The target was a bacterial protein of the TIGR01741 family, or possibly one domain of it. Its site was a mostly helical surface, where aromatic and methionine side chains lay among polar ones, beside an acidic loop and a short strand.

The target sequence: MTFEEKQSEMYNKIANEISGMIPVEWEKVYTIAYLDDEGGEVVFNYTKPGSDELNYYTDISRDYNISEKIFDDLWMNLYYLFMNLRDLFK

The starting binder, a nanobody: EVQLLESGGGEVQPGGSLRLSCAASGFAVSDYYMSWYRQAPGKQREWVSVIYPSGTILYAESVKGRFTISRDNAKNTLYLQMSSLRAEDTAVYYCAKPNLIRLRASFYWGQGTLVTVKP

The predicted pose of the binder on its target:
């Protein structure tokens, strides 16, 4: 598998995970990972169809009554997908 | 109280093998994204591998095919089997338990175990 094919596969995995974490229709997602040698943070914010209003990933669990434990687990998977992507570019 | 105790480090020739262990207490290793990191002298700590509660495993590209992460849930112990060791694998190896607060990951770390691959 070429580097470009690995990169594309990883972007798709990340996109699929984020899509699964947003329980409503969305139009655009803005995501960034802040990773260092002590841990990190992954941010993803989204717009709904027909709106430019930004909805924050930190509000999803509360706004849609998703168990914090379930959401945290999904977020940890997303964290390690970004970690694996960063490692590919090393 | 969360405790992690790494062991199994030592000196090895290039191409050699070592098995690292991380004895955990205060939590069940099967419930968490348990990971290995390493830190070479003068470098930042870098991710090596993770095993999910589900059993899904990811590896850093530099160790893929040479290292194997595993766990023994009955012994509450995380392992890293290292083979085909190279000079660049020389580092202090740490096991890590996530400490997730408000969707920000930090980690509890063990004291580390030194792996030296001789030139």
């Amino acid at each position: 598998m070429t580097f470009e094919e690995k990169q594309s596969e990883m972007y798709n995995k990340i996109a699929n995970e984020i899509s699964g974490m947003i329980p409503v229709e969305w139009e655009k997602v803005y995501t960034i990972a802040y990773l260092d040698d002590e841990g990190g943070e992954v941010v993803f914010n989204y717009t709904k169809p027909g709106s430019d209003e930004l909805n924050y990933y930190t509000d999803i669990s509360r706004d849609y009554n998703i168990s914090e434990k379930i959401f945290d687990d999904l977020w940890m998977n997303l964290y390690y997908l970004f970690m694996n992507l960063r490692d590919l570019f090393k | 109280e969360v405790q992690l105790l790494e062991s199994g480090g030592g000196e090895v020739q290039p191409g050699g093998s070592l098995r690292l262990s991380c004895a955990a207490s205060g939590f069940a290793v099967s419930d968490y994204y348990m990971s290995w990191y390493r830190q070479a002298p003068g470098k930042q700590r870098e991710w090596v591998s993770v095993i999910y509660p589900s059993g899904t495993i990811l590896y850093a590209e530099s160790v893929k095919g040479r290292f194997t992460i595993s766990r023994d849930n009955a012994k509450n112990t995380l392992y890293l089997q290292m083979s085909s060791l190279r000079a660049e694998d020389t580092a202090v190896y740490y096991c890590a338990k996530p400490n997730l607060i408000r969707l920000r990951a930090s980690f509890y770390w063990g004291q580390g175990t030194l792996v030296t691959v001789k030139p």

Nothing here was measured in an experiment: structures and outcomes alike were computational predictions. Numbering ran sequentially along each chain, without an antibody scheme. Every edit was to the binder, and each mutant was compared with the best design so far, the baseline.

## Mutant 1

With Y52→K in CDR2 and P98→I and L103→I in CDR3, the nanobody was predicted to bind far more weakly. Y52 had hydrogen-bonded to target N77, P98 had rested on target M76, and L103 had nestled against target Y57, T58, F71 and W75. The mutant could not be placed reliably, and no single edit could be blamed.

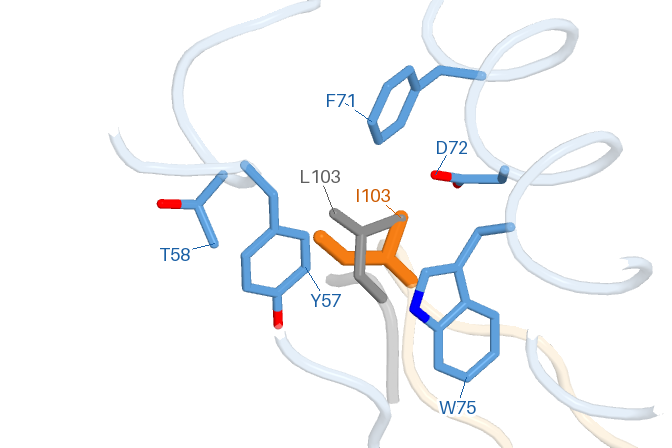
L103→I near target Y57, F71 and W75, with the old side chain gray, the new one orange and target residues blue. Dashes in these pictures mark polar contacts in a single prediction; a bond that most other predictions lack is treated as absent in the text.

## Mutant 2

Pairing Y59→L in CDR2 with A105→R in CDR3 was expected to hurt badly. Y59's backbone had bonded to target N84, while A105 had bonded to target G40 and lain against W75 and Y79. No dependable complex emerged, though a long, charged arginine plausibly suited that aromatic spot poorly.

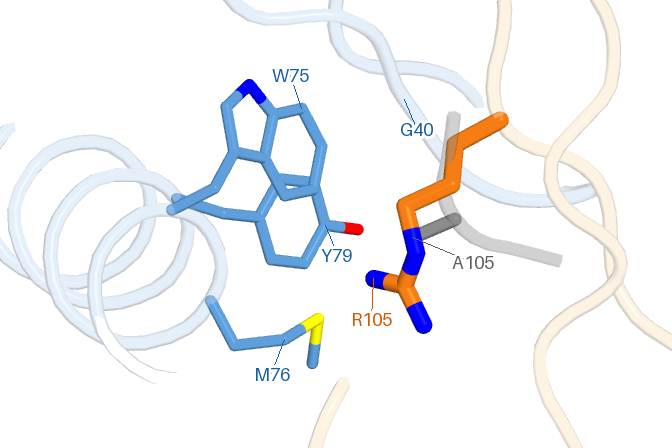
A105→R beside target G40, W75 and Y79.

## Mutant 3

Predicted affinity was far lower for V50→I in CDR2 with L100→N and A105→S in CDR3. V50 had touched target Y80, and L100 target D72, W75 and M76. The new arrangement was uncertain, but turning two nonpolar CDR3 side chains polar may have weakened their packing.

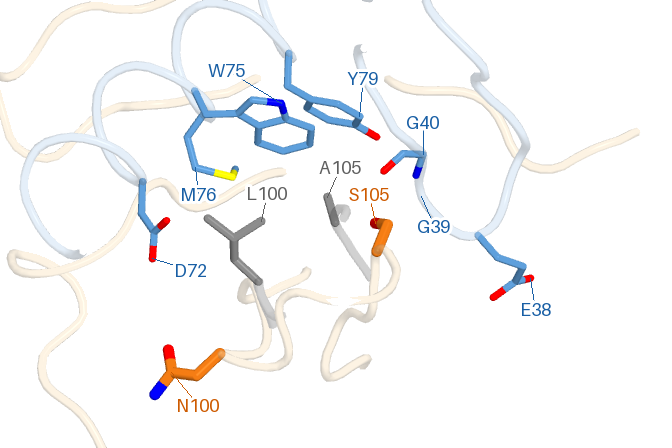
A105→S and L100→N, laid onto the earlier design's pose, near target G40, W75, M76 and Y79.

## Mutant 4

Y33→L in CDR1, together with A105→K, was also expected to hurt greatly. Leucine could not supply Y33's hydrogen bonds to target D73, and lysine brought a charge where alanine had met target W75 and Y79. Without a trustworthy pose, either remained a possible cause.

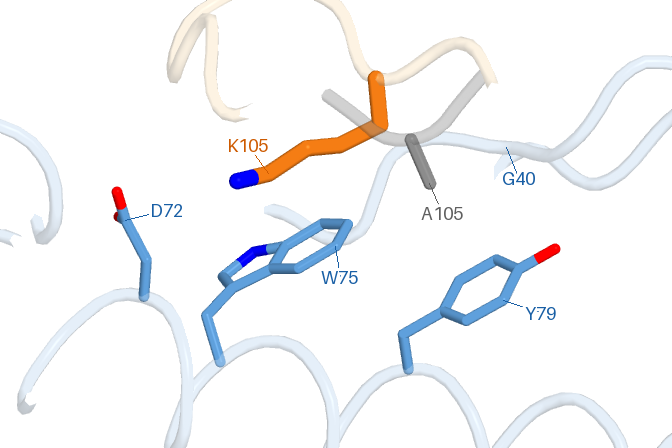
A105→K among target G40, D72, W75 and Y79.

## Mutant 5

Carrying Y33→E alone, the nanobody was predicted to bind more tightly. Tyrosine had bonded to target D73 and touched M76, N77 and Y80; glutamate kept only M76. Those losses did not explain the gain, which perhaps came from the framework, where Y37 now bonded to target Y79, and R45's backbone to target D37 and R86. This became the baseline.

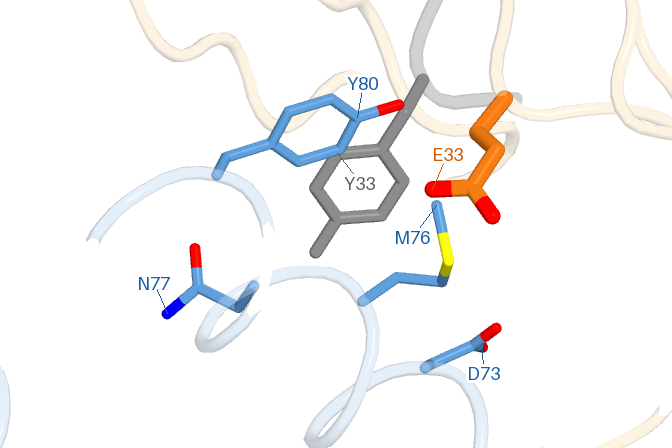
Y33→E facing target D73, M76, N77 and Y80.

## Mutant 6

Y52→F, A105→V and F107→L together were expected to help. F52 touched target N77 as well as Y80. In CDR3, V105 kept the backbone bond to target G40 while offering more nonpolar surface to W75, M76 and Y79. L107 gave up target Y79 but gained a backbone bond to E38. None could be credited alone, and all three were carried forward.

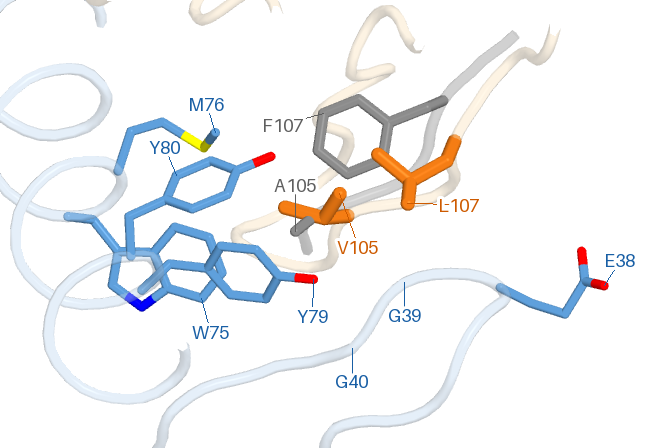
A105→V and F107→L beside target E38, G39, G40, W75 and Y79.

## Mutant 7

L100→W made predicted affinity much lower. Leucine had fitted against target D72, W75 and M76, whereas tryptophan reached only D72, suggesting that its broad ring fitted less well. New salt bridges from binder R102 to target E68 and D72 apparently could not compensate, so leucine stayed.

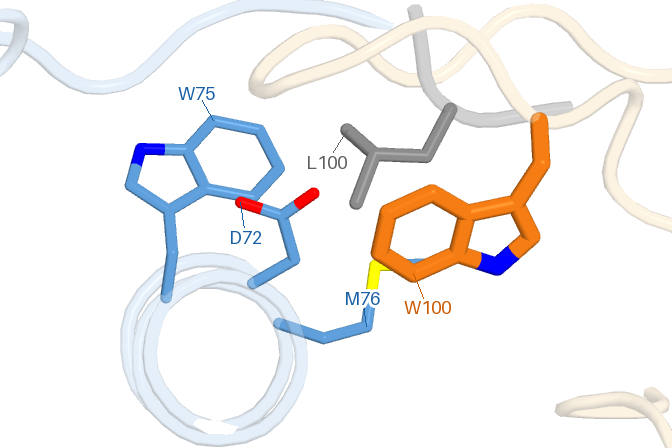
L100→W against target D72, W75 and M76.

## Mutant 8

Predicted affinity was higher with Y59→F and P98→V. F59 lost the backbone bond to target N84, and V98 only grazed target M76 and Y80, where proline had pressed on M76. The benefit may have been indirect: binder E33 now bonded to target Y80, binder E61's backbone bonded to target N84, and binder Y37 met target M83. Both edits joined the baseline.

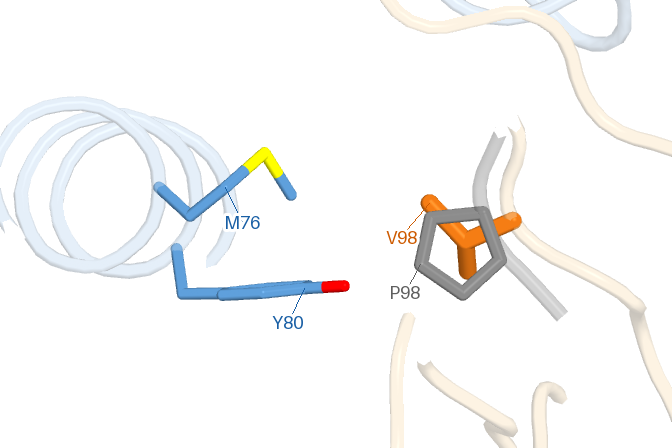
P98→V near target M76 and Y80.

## Mutant 9

V98→P and V105→A, both returns to starting residues, were expected to hurt severely. V105 had covered target G39, W75, M76 and Y79, and the mutant had no reliable placement. Since proline had been tolerated alongside V105 earlier, shrinking that valine seemed the likelier cause, though it was not tested alone.

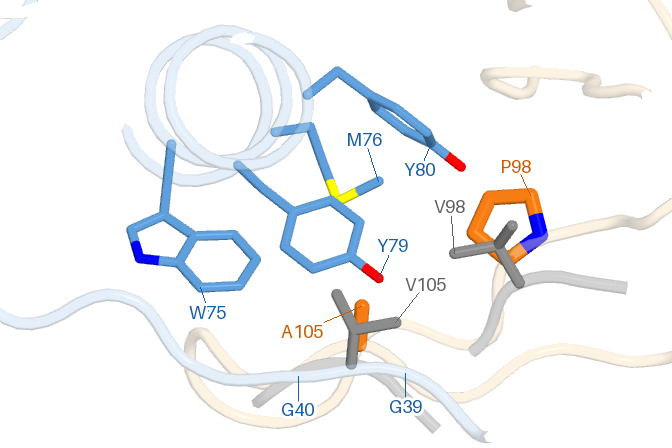
V105→A and V98→P with target G40, W75, M76, Y79 and Y80.

## Mutant 10

The L100→H mutant was predicted to bind much more weakly. Histidine still touched target D72, W75 and M76, although binder E33 lost its bond to target Y80. The same neighbours probably suited a flexible hydrocarbon better than a polar ring. Again, binder R102 gained salt bridges without rescuing the design.

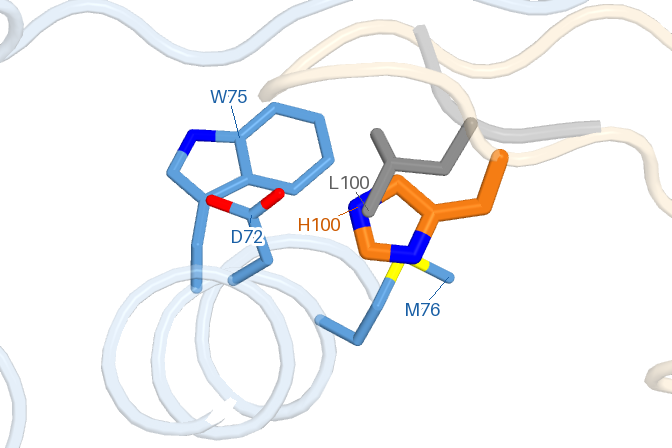
L100→H beside target D72, W75 and M76.

## Mutant 11

Combining F52→I, L103→G and L107→V gave far lower predicted affinity. I52 lost target M76 and Y80, and V107 kept target E38 but lost G39. G103 gained a backbone bond to target V42, but had no side chain to set against Y57, F71 and W75. That vacancy looked costly, though the other edits may have contributed.

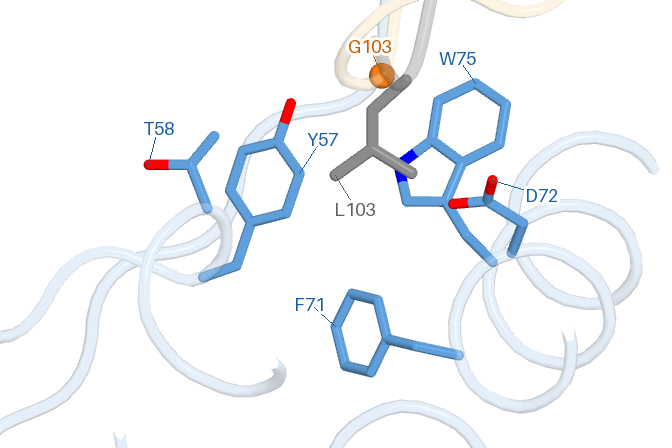
L103→G among target Y57, T58, F71 and W75.

## Mutant 12

V50→L with L103→Y was expected to hurt substantially. L50 still met target Y80, and Y103 kept most of leucine's neighbours, but binder E33 and F52 both lost contact with target Y80. The larger side chains may have shifted the fit; the contacts did not show which mattered.

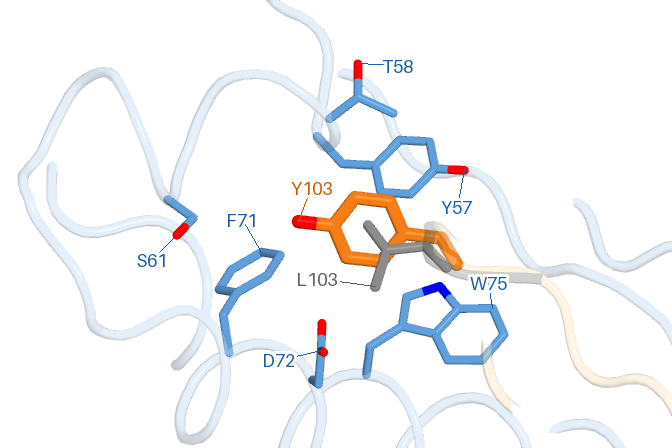
L103→Y near target Y57, T58, S61, F71 and W75.

## Mutant 13

With V98→S, L100→W and S106→Y, all in CDR3, the design was predicted to bind far more weakly. S98 and Y106 merely brushed the target, like their predecessors. W100 held target W75 and M76 this time but lost D72. Having hurt the prediction on its own, tryptophan was the natural suspect.

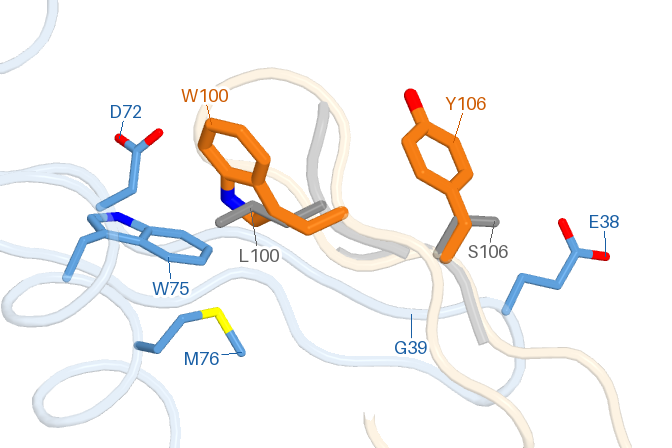
L100→W and S106→Y with target E38, G39, D72, W75 and M76.

## Mutant 14

V105→Q alone left predicted affinity much lower. Glutamine preserved the backbone bond to target G40 and still met W75, M76 and Y79, but lost G39, while binder L107 stopped packing against target E38. Burying a polar amide among largely nonpolar neighbours was probably unfavorable. Valine stayed.

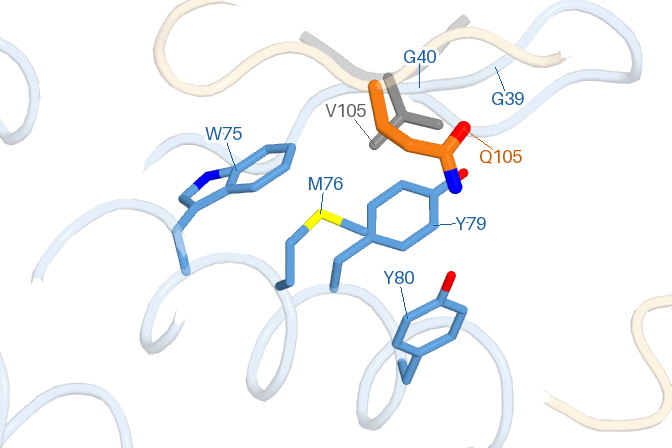
V105→Q among target G39, G40, W75, M76 and Y79.

## Mutant 15

E33→Y, restoring the starting residue, was expected to help. Glutamate had bonded to target Y80 but sat close to the similarly charged D73. Tyrosine replaced that likely repulsion with a hydrogen bond and kept target M76. Binder S54 also bonded to target D73, and binder F52 gained target D73 and N77. The opposite edit had been favored earlier, so the preference evidently depended on the intervening edits. This became the baseline.

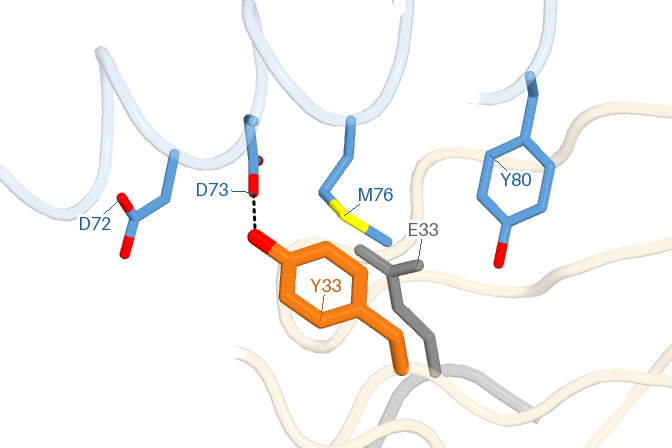
E33→Y facing target D73, M76 and Y80.

## Mutant 16

Y33→S, with S54→V and L58→T in CDR2, was predicted to bind more weakly. Neither S33 nor V54 kept the hydrogen bond to target D73, and T58 lost leucine's contact with target Y80. Binder F52 also lost target D73 and N77. Serine was probably too short, and valine lacked a hydroxyl, but their effects were not separated.

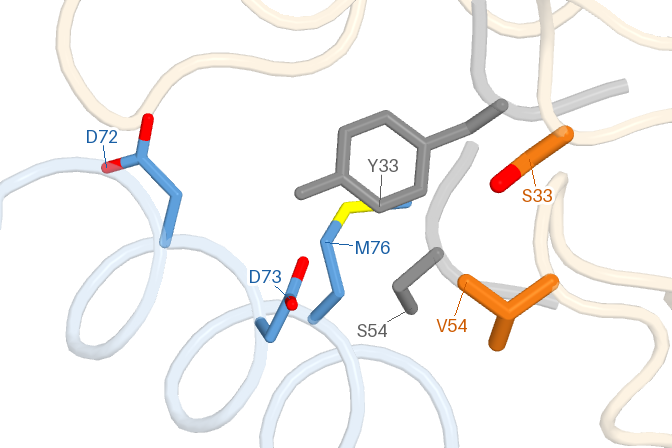
Y33→S and S54→V near target D72, D73 and M76.

## The overall best

Mutant 15 ranked highest in the series and was predicted to bind far more tightly than the start, with a confidently modelled interface. It differed from the start by Y52→F, Y59→F, P98→V, A105→V and F107→L.

Its sequence: EVQLLESGGGEVQPGGSLRLSCAASGFAVSDYYMSWYRQAPGKQREWVSVIFPSGTILFAESVKGRFTISRDNAKNTLYLQMSSLRAEDTAVYYCAKVNLIRLRVSLYWGQGTLVTVKP

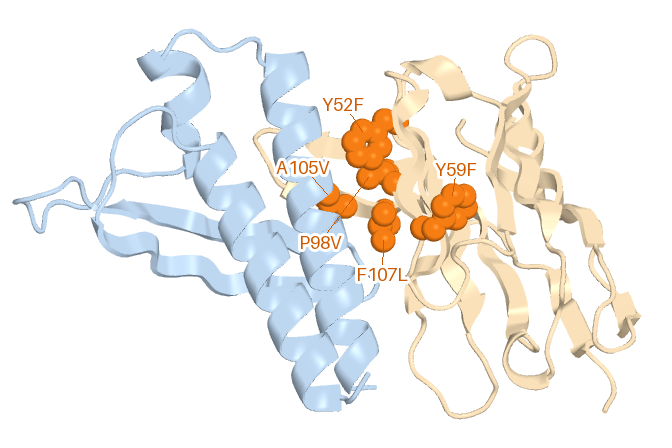
The whole final complex, with the target pale blue, the binder pale orange and side chains that differ from the start as orange spheres.

So what did this target want? In CDR3, the predictions favored medium-sized aliphatic side chains: L100 against target D72, W75 and M76, L103 against target Y57, T58, F71 and W75, and V105 against target W75, M76 and Y79. Backbone bonds from binder V105 and L107 held target G40 and E38, and binder R104 paired with target E41.

Further along the helical surface, the favored design covered target Y80 with binder W47, V50, F52 and L58, all aromatic or aliphatic, and offered target D73 hydrogen bonds from binder Y33 and S54. Binder F59 and V98 were favored as a pair, despite little direct contact.

The predictions argued most directly against tryptophan or histidine at binder position 100, glutamine at 105 and, once the other edits were in place, glutamate at 33. With less certainty, because the edits came in combinations, they also argued against a charge at 105 and against replacing the leucine at 103.